Biochemist: The target is an anti-sigma factor antagonist from Leptolyngbyaceae: MVSANTTVQVLTPSGILDGTQAEEIRSQVDHALSAGATTLLMDLKDTTFVDSSGLGTLVSVLKKLRAQGGDMFVCSINPQVKMLFELTSMDQVFQIFKDREAFEISQ

The starting nanobody, numbered sequentially like the target, is: QVQLQESGGGLVQAGGSLRLSCAASGSGVTLDFMTWYRQAPGKQREWVATMFPGGLPMYASSVEGRFTLSRDNAKNTVYLQMNSLKPEDTAVYYCNLFQSGRLYWGQGTQVTVSS

Co-folded model of the target and the binder:
Amino acid sequence: MVSANTTVQVLTPSGILDGTQAEEIRSQVDHALSAGATTLLMDLKDTTFVDSSGLGTLVSVLKKLRAQGGDMFVCSINPQVKMLFELTSMDQVFQIFKDREAFEISQ
Amino acid sequence: QVQLQESGGGLVQAGGSLRLSCAASGSGVTLDFMTWYRQAPGKQREWVATMFPGGLPMYASSVEGRFTLSRDNAKNTVYLQMNSLKPEDTAVYYCNLFQSGRLYWGQGTQVTVSS
């Protein structure tokens, strides 16, 4: 779903977040940025697994947002994805919220 | 199977520089998703920097602007250039590689920064 608000866009990738989703995610990000978004929420509620290429894609999006003065956040990671983030220190790289509601309260 | 070897640690004066190396060997090694950690005596291991796929670096705020990641794919080696070193940078520095769902760790290299 694409938000009509000028500052926040939410993306909800599904299934396995890996290298095969990289181009689609980048296209959705470029579209959101051209529509005026400065903040991106990566809502992983429907993501069952993330591999190293998927993590790399998320990092590239984060760096792109920050280069333009914006930011990217993550929410709704399942226990398997949470363990992966902790093992790889992705919890030091991304700001992670329990769910979309928690993110919205923090705004 | 992947093996990692850190090198380049040593004793250096505050304000000085060191370059650490993490050399990877083994079949099928890629230098994507290489991370440096450090651990000072009596403290928890601290994340320092990660080289992500595509050669994208990220740094802990405590080292940003002073430390720089780079890599040499021909040598299967990631480097951590450490400039403007401070006594609080004193620690054993470890590299690890996350690949194919597994973490591989090096043995560590000691960095000591004297005042």

Structural biologist: All structures and binding outcomes here are computed, not measured.

Biochemist: The first step is P57A, in CDR2, where the proline's backbone hydrogen-bonds to the target's Lys63. Does this weaken binding?

Structural biologist: Not weaker, just equivalent in the prediction, so the starting design remains the template. Alanine keeps the bond, which needs no particular side chain.

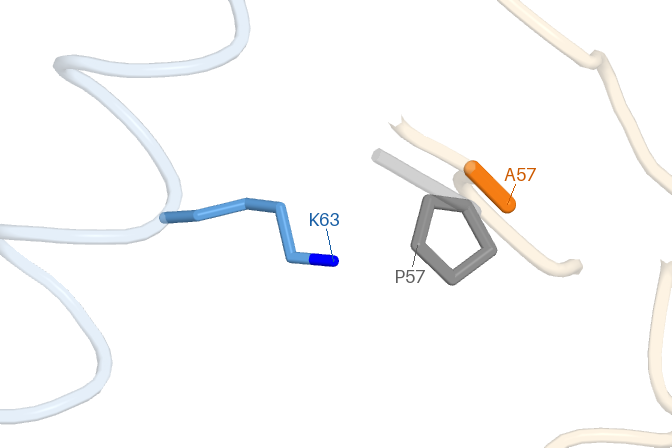
P57A beside target Lys63, with the old side chain gray, the new one orange and the target blue. Only one of the repeated predictions is pictured each time, with dashes for its possible hydrogen bonds; the text follows the consensus of the predictions, so the two can differ.

Biochemist: The binder's Pro53, also in CDR2, touches the target's Ser52. Is P53V worse than the template?

Structural biologist: Yes, it is predicted to be worse. Valine still meets Ser52, but the binder's Phe33 loses target Met90. Proline's rigidity may help shape the loop.

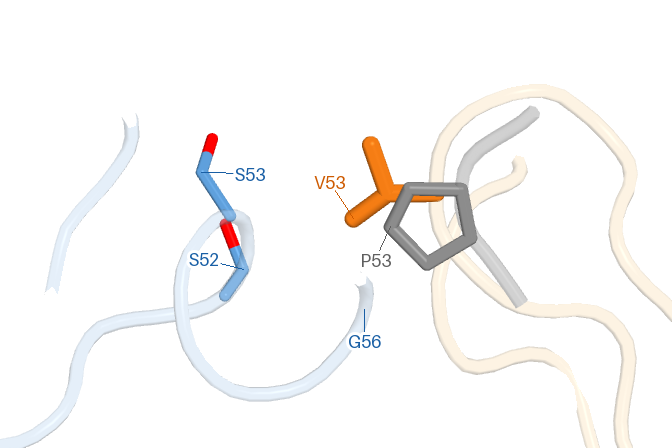
P53V with target Ser52, Ser53 and Gly56.

Biochemist: In CDR3, Leu103 rests against the target's Leu87. Could L103F boost affinity?

Structural biologist: Yes, predicted binding improves, and this becomes the template. Phenylalanine reaches target Thr88 as well as Leu87, so its broader nonpolar face probably covers this helix better.

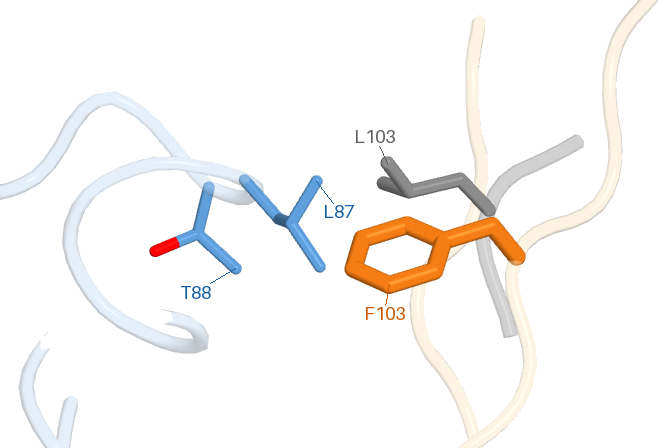
L103F with target Leu87 and Thr88.

Biochemist: Now P57A on this template, where the proline still bonds to target Lys63. Is the result a weaker binder?

Structural biologist: Stronger, in fact, by the prediction, and it is carried forward. The backbone bond stays, while the binder's Phe33 gains target Met90 and its Met58 gains target Val93. The loop may settle better without proline, though why only on this template is unclear.

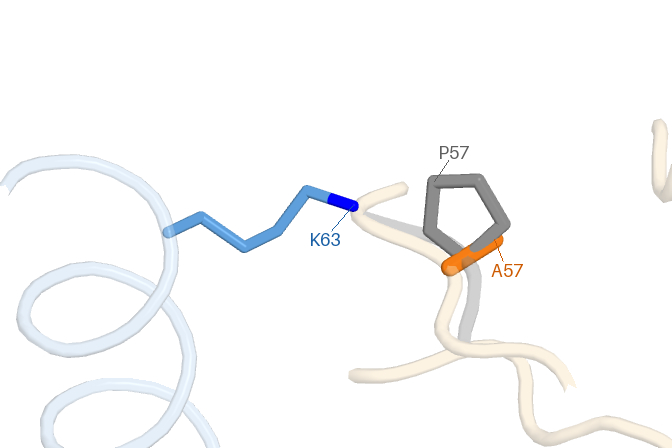
P57A with target Lys63.

Biochemist: Phe52 in CDR2 lies over the target's Gly56, Val59 and Met90. Does F52I bind worse than the template?

Structural biologist: Yes, far worse in the model. Isoleucine keeps Gly56 and Val59 but trades Met90 for target Ser60. Glycine leaves a shallow space on a helix, which probably suits a flat ring better than a branched chain.

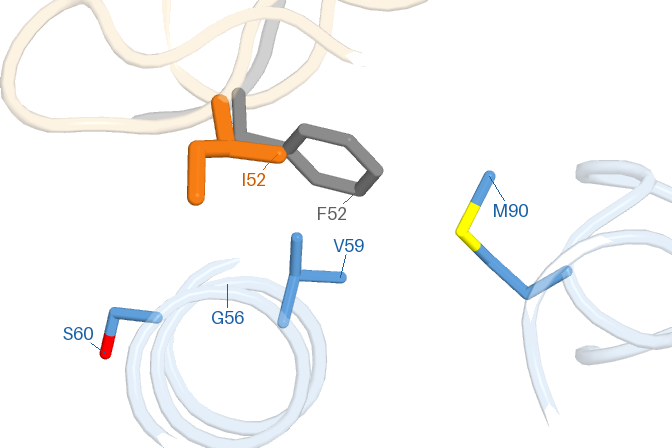
F52I with target Gly56, Val59, Ser60 and Met90.

Biochemist: Phe98 in CDR3 contacts the target's Leu84 and Thr88. Could F98H strengthen binding?

Structural biologist: No, predicted binding falls sharply. Histidine only grazes those two and target Ser52. A smaller, polar ring seems a poor partner for this largely nonpolar patch.

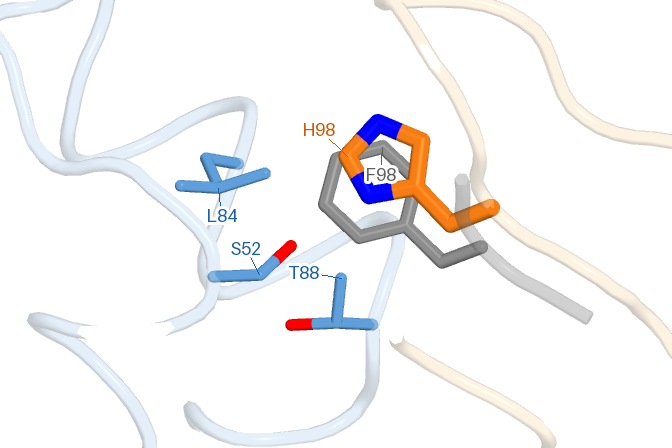
F98H with target Ser52, Leu84 and Thr88.

Biochemist: In CDR1, Phe33 touches the target's Ser52, Leu55, Thr88 and Met90. I wonder whether F33Y makes a weaker binder.

Structural biologist: Yes, much weaker, as computed. The prediction cannot place this variant reliably, so there are no contacts to interpret. Perhaps the site has no room for an added hydroxyl.

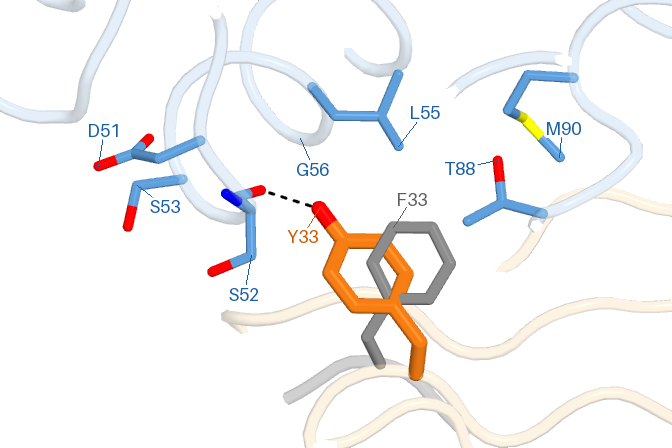
F33Y with nearby target residues, including Ser52, Leu55, Thr88 and Met90.

Biochemist: And F33L, replacing that same ring: is it worse than the template?

Structural biologist: No, it is predicted to be better, and becomes the new template. Leucine touches only target Thr88, but the binder's Phe52 now reaches target Leu55. A smaller nonpolar residue may relieve crowding and let that neighbor settle in.

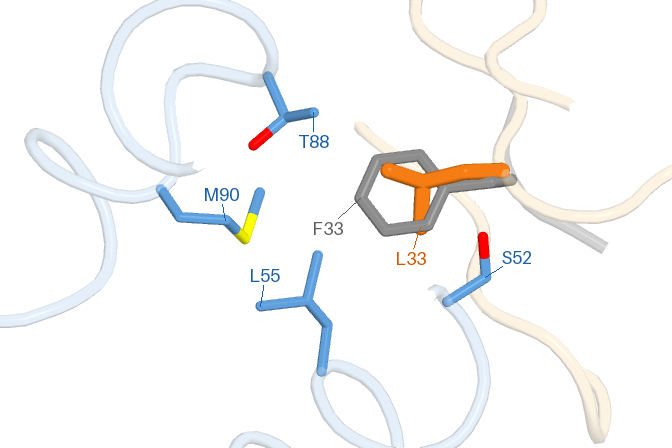
F33L with target Ser52, Leu55, Thr88 and Met90.

Biochemist: So Phe52 now covers target Leu55, Gly56, Val59 and Met90. Could F52I improve binding in this setting?

Structural biologist: No, the model shows a large drop. Isoleucine retains only Val59, and the binder's Leu33 and Phe98 both lose target Thr88. Leu33 finds target Leu55, and the binder's Thr50 bonds to Thr88's backbone, but neither apparently replaces the ring.

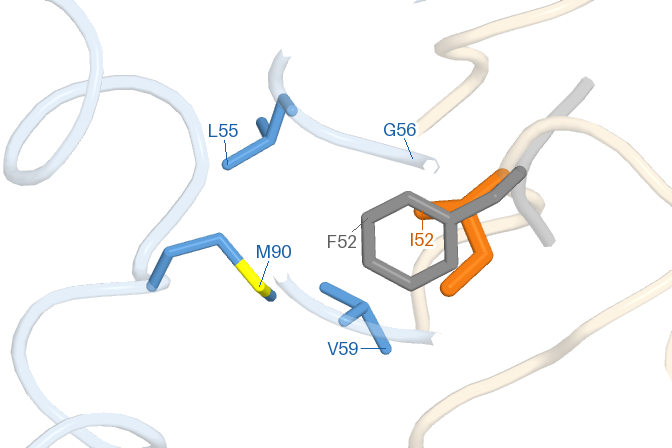
F52I with target Leu55, Gly56, Val59 and Met90.

Biochemist: Does F52Y, at the same patch, weaken the binder?

Structural biologist: It is predicted to be about equal, so phenylalanine stays. Tyrosine keeps all the same partners, which suggests that the ring matters and a hydroxyl is tolerated here.

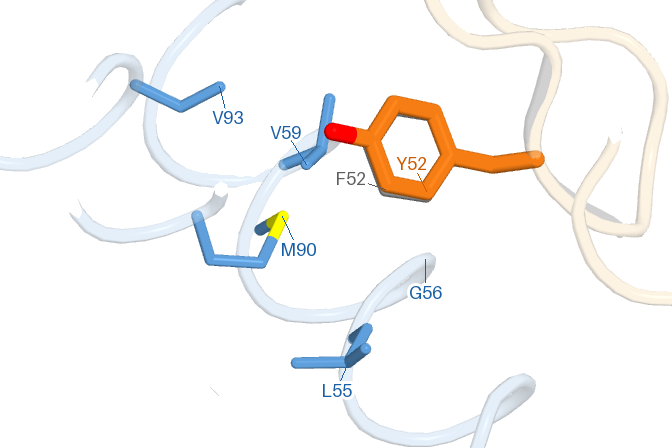
F52Y with target Leu55, Gly56, Val59, Met90 and Val93.

Biochemist: Met58 in CDR2 touches the target's Val59, Lys63 and Val93. Is M58V worse than the template?

Structural biologist: No, it is equivalent in the prediction, and the template is unchanged. Valine reaches only Val59, so methionine's other contacts may contribute little.

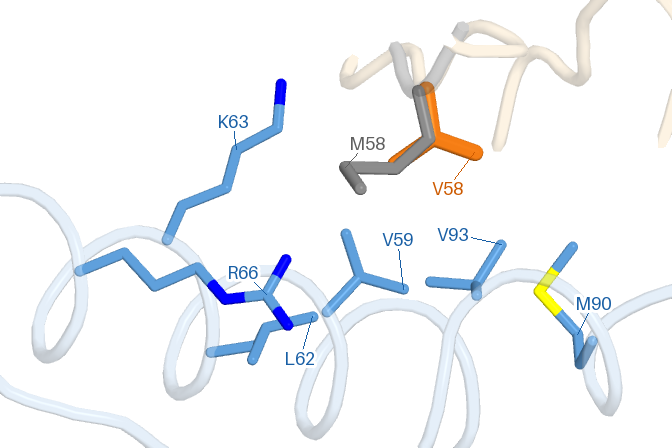
M58V with nearby target residues, including Val59, Lys63 and Val93.

Biochemist: Back to Phe52, over target Leu55, Gly56, Val59 and Met90. Could F52L raise affinity?

Structural biologist: No, it is expected to bind far worse. Leucine holds Leu55 and Val59 but loses Gly56 and Met90. Like isoleucine, it misses Met90, so being hydrophobic seems insufficient without the ring's shape and reach.

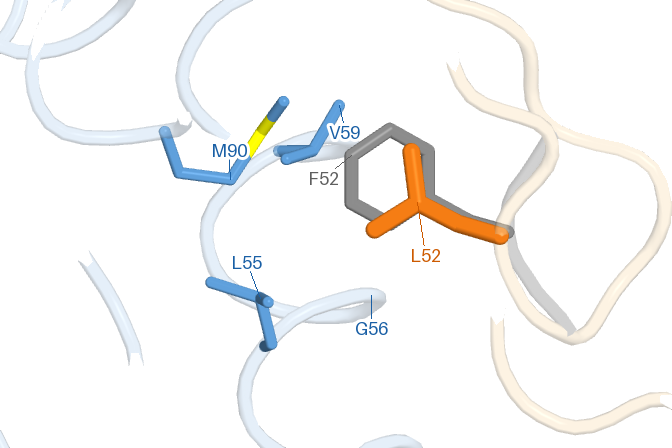
F52L with target Leu55, Gly56, Val59 and Met90.

Biochemist: F98G removes the ring that meets target Leu84 and Thr88. Is that a weaker binder?

Structural biologist: Yes, a weaker one, as modelled. Glycine makes no lasting contact, although the binder's Tyr37 gains a hydrogen bond to target Leu87's backbone. The loss is smaller than with histidine on the earlier template, so a polar ring may cost more than a gap.

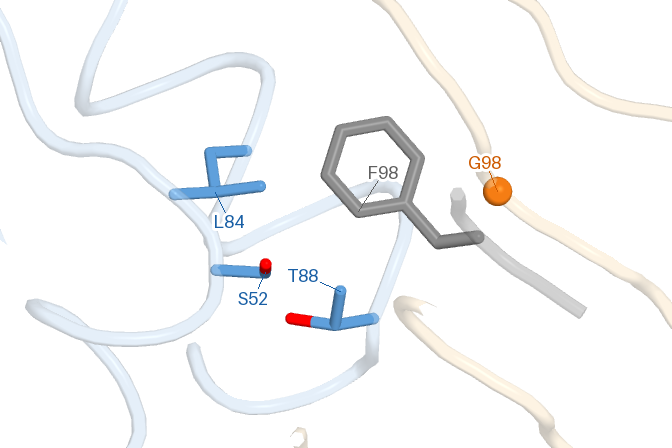
F98G with target Ser52, Leu84 and Thr88.

Biochemist: Gly55 in CDR2 has no consistent contact with the target. Does G55D fare worse than the template?

Structural biologist: No, predicted binding is about the same, and glycine stays. Aspartate makes no consistent contact either, so its charge probably just faces solvent.

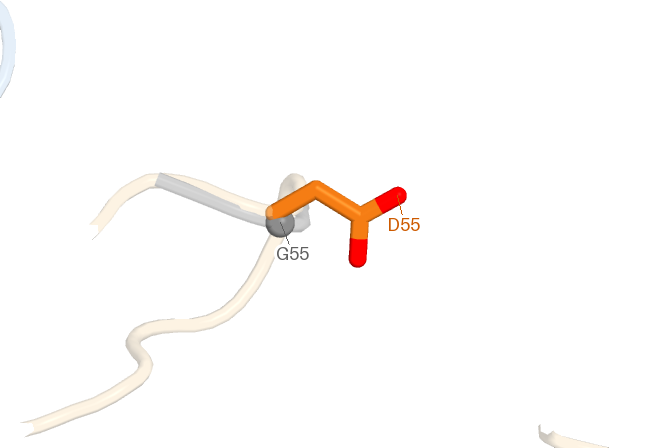
G55D, with no target residue close enough to draw.

Biochemist: Could M58L boost binding, where methionine meets target Val59, Lys63 and Val93?

Structural biologist: No, it reduces predicted binding. Leucine keeps those partners and adds target Met90, but the binder's Leu33, Trp47 and Thr50 lose target Thr88, Gln92 and Met90, respectively. Its forked end may displace neighbors that shorter valine and flexible methionine leave alone.

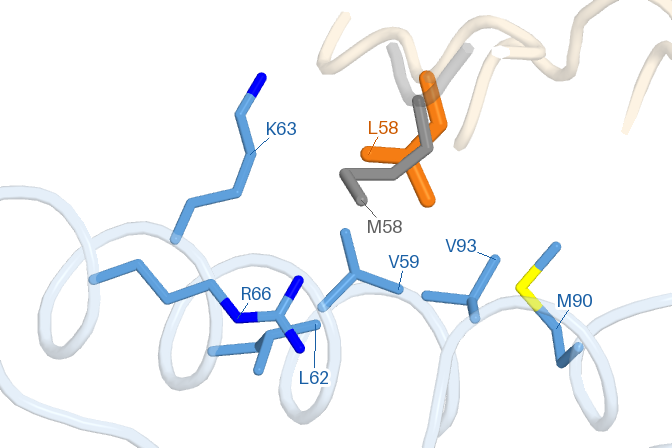
M58L with nearby target residues, including Val59, Lys63, Met90 and Val93.

Biochemist: The binder's Phe103 lies against target Leu87 and Thr88. Might F103Y weaken binding?

Structural biologist: Yes, greatly, according to the prediction. Tyrosine still touches Leu87 and hydrogen-bonds to its backbone, but loses Thr88, while the binder's Trp47 loses target Gln92. Accommodating the hydroxyl may pull the ring out of position.

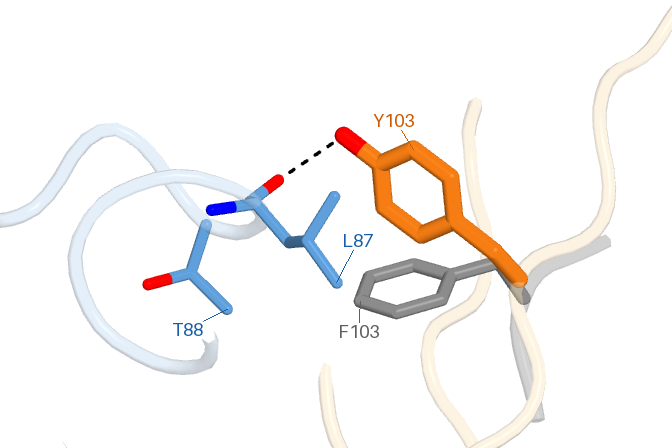
F103Y with target Leu87 and Thr88.

Biochemist: Thr50 in CDR2 touches the target's Met90. Is T50I worse than the template?

Structural biologist: Yes, it is computed to be far worse. Isoleucine still meets Met90, but the binder's Leu33 and Phe98 lose target Thr88, and Trp47 trades target Gln92 for Met90. The extra bulk probably wedges the surfaces apart.

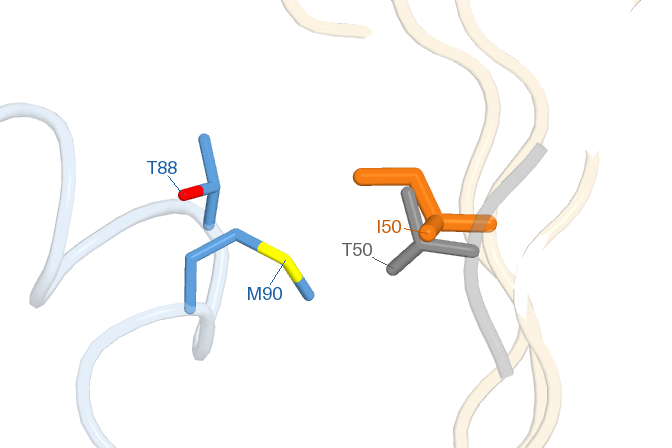
T50I with target Thr88 and Met90.

Biochemist: Which design comes out best overall?

Structural biologist: F33L+P57A+L103F, which has a confidently modelled interface and is predicted to bind far better than the start: QVQLQESGGGLVQAGGSLRLSCAASGSGVTLDLMTWYRQAPGKQREWVATMFPGGLAMYASSVEGRFTLSRDNAKNTVYLQMNSLKPEDTAVYYCNLFQSGRFYWGQGTQVTVSS

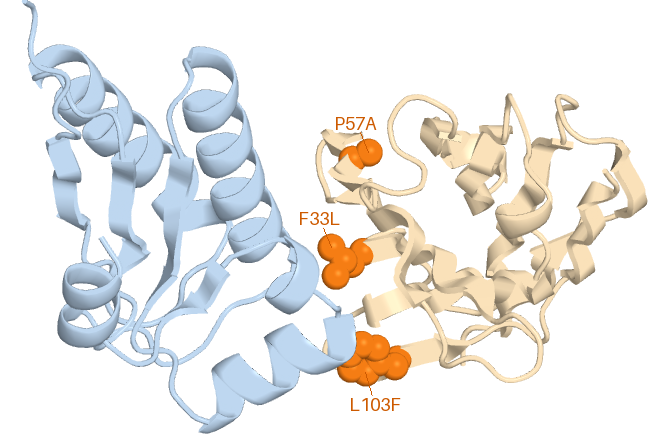
The final complex, with the target pale blue, the binder pale orange and the changed side chains as orange spheres.

Biochemist: What does this target want from a binder?

Structural biologist: The predictions favor close nonpolar contact with two helical patches. Over the target's Leu55, Gly56, Val59 and Met90, binder position 52 needs an aromatic ring, phenylalanine or tyrosine. Along the target's Leu84, Leu87 and Thr88, phenylalanine does best at binder positions 98 and 103. Between the patches, modest size is favored, with leucine at 33 and threonine at 50.

In the binder's CDR2, the models prefer proline at 53, alanine at 57, whose backbone bonds to target Lys63, and methionine or valine at 58, while 55 tolerates a charge. Framework Tyr37 and Trp47 meet the target around Ser89, but their importance is untested.

The predictions argue against branched aliphatic residues at binder position 52, tyrosine at 33 or 103, histidine or glycine at 98, valine at 53, isoleucine at 50 and leucine at 58. An added contact or hydrogen bond is not favored when it comes at the expense of the surrounding fit.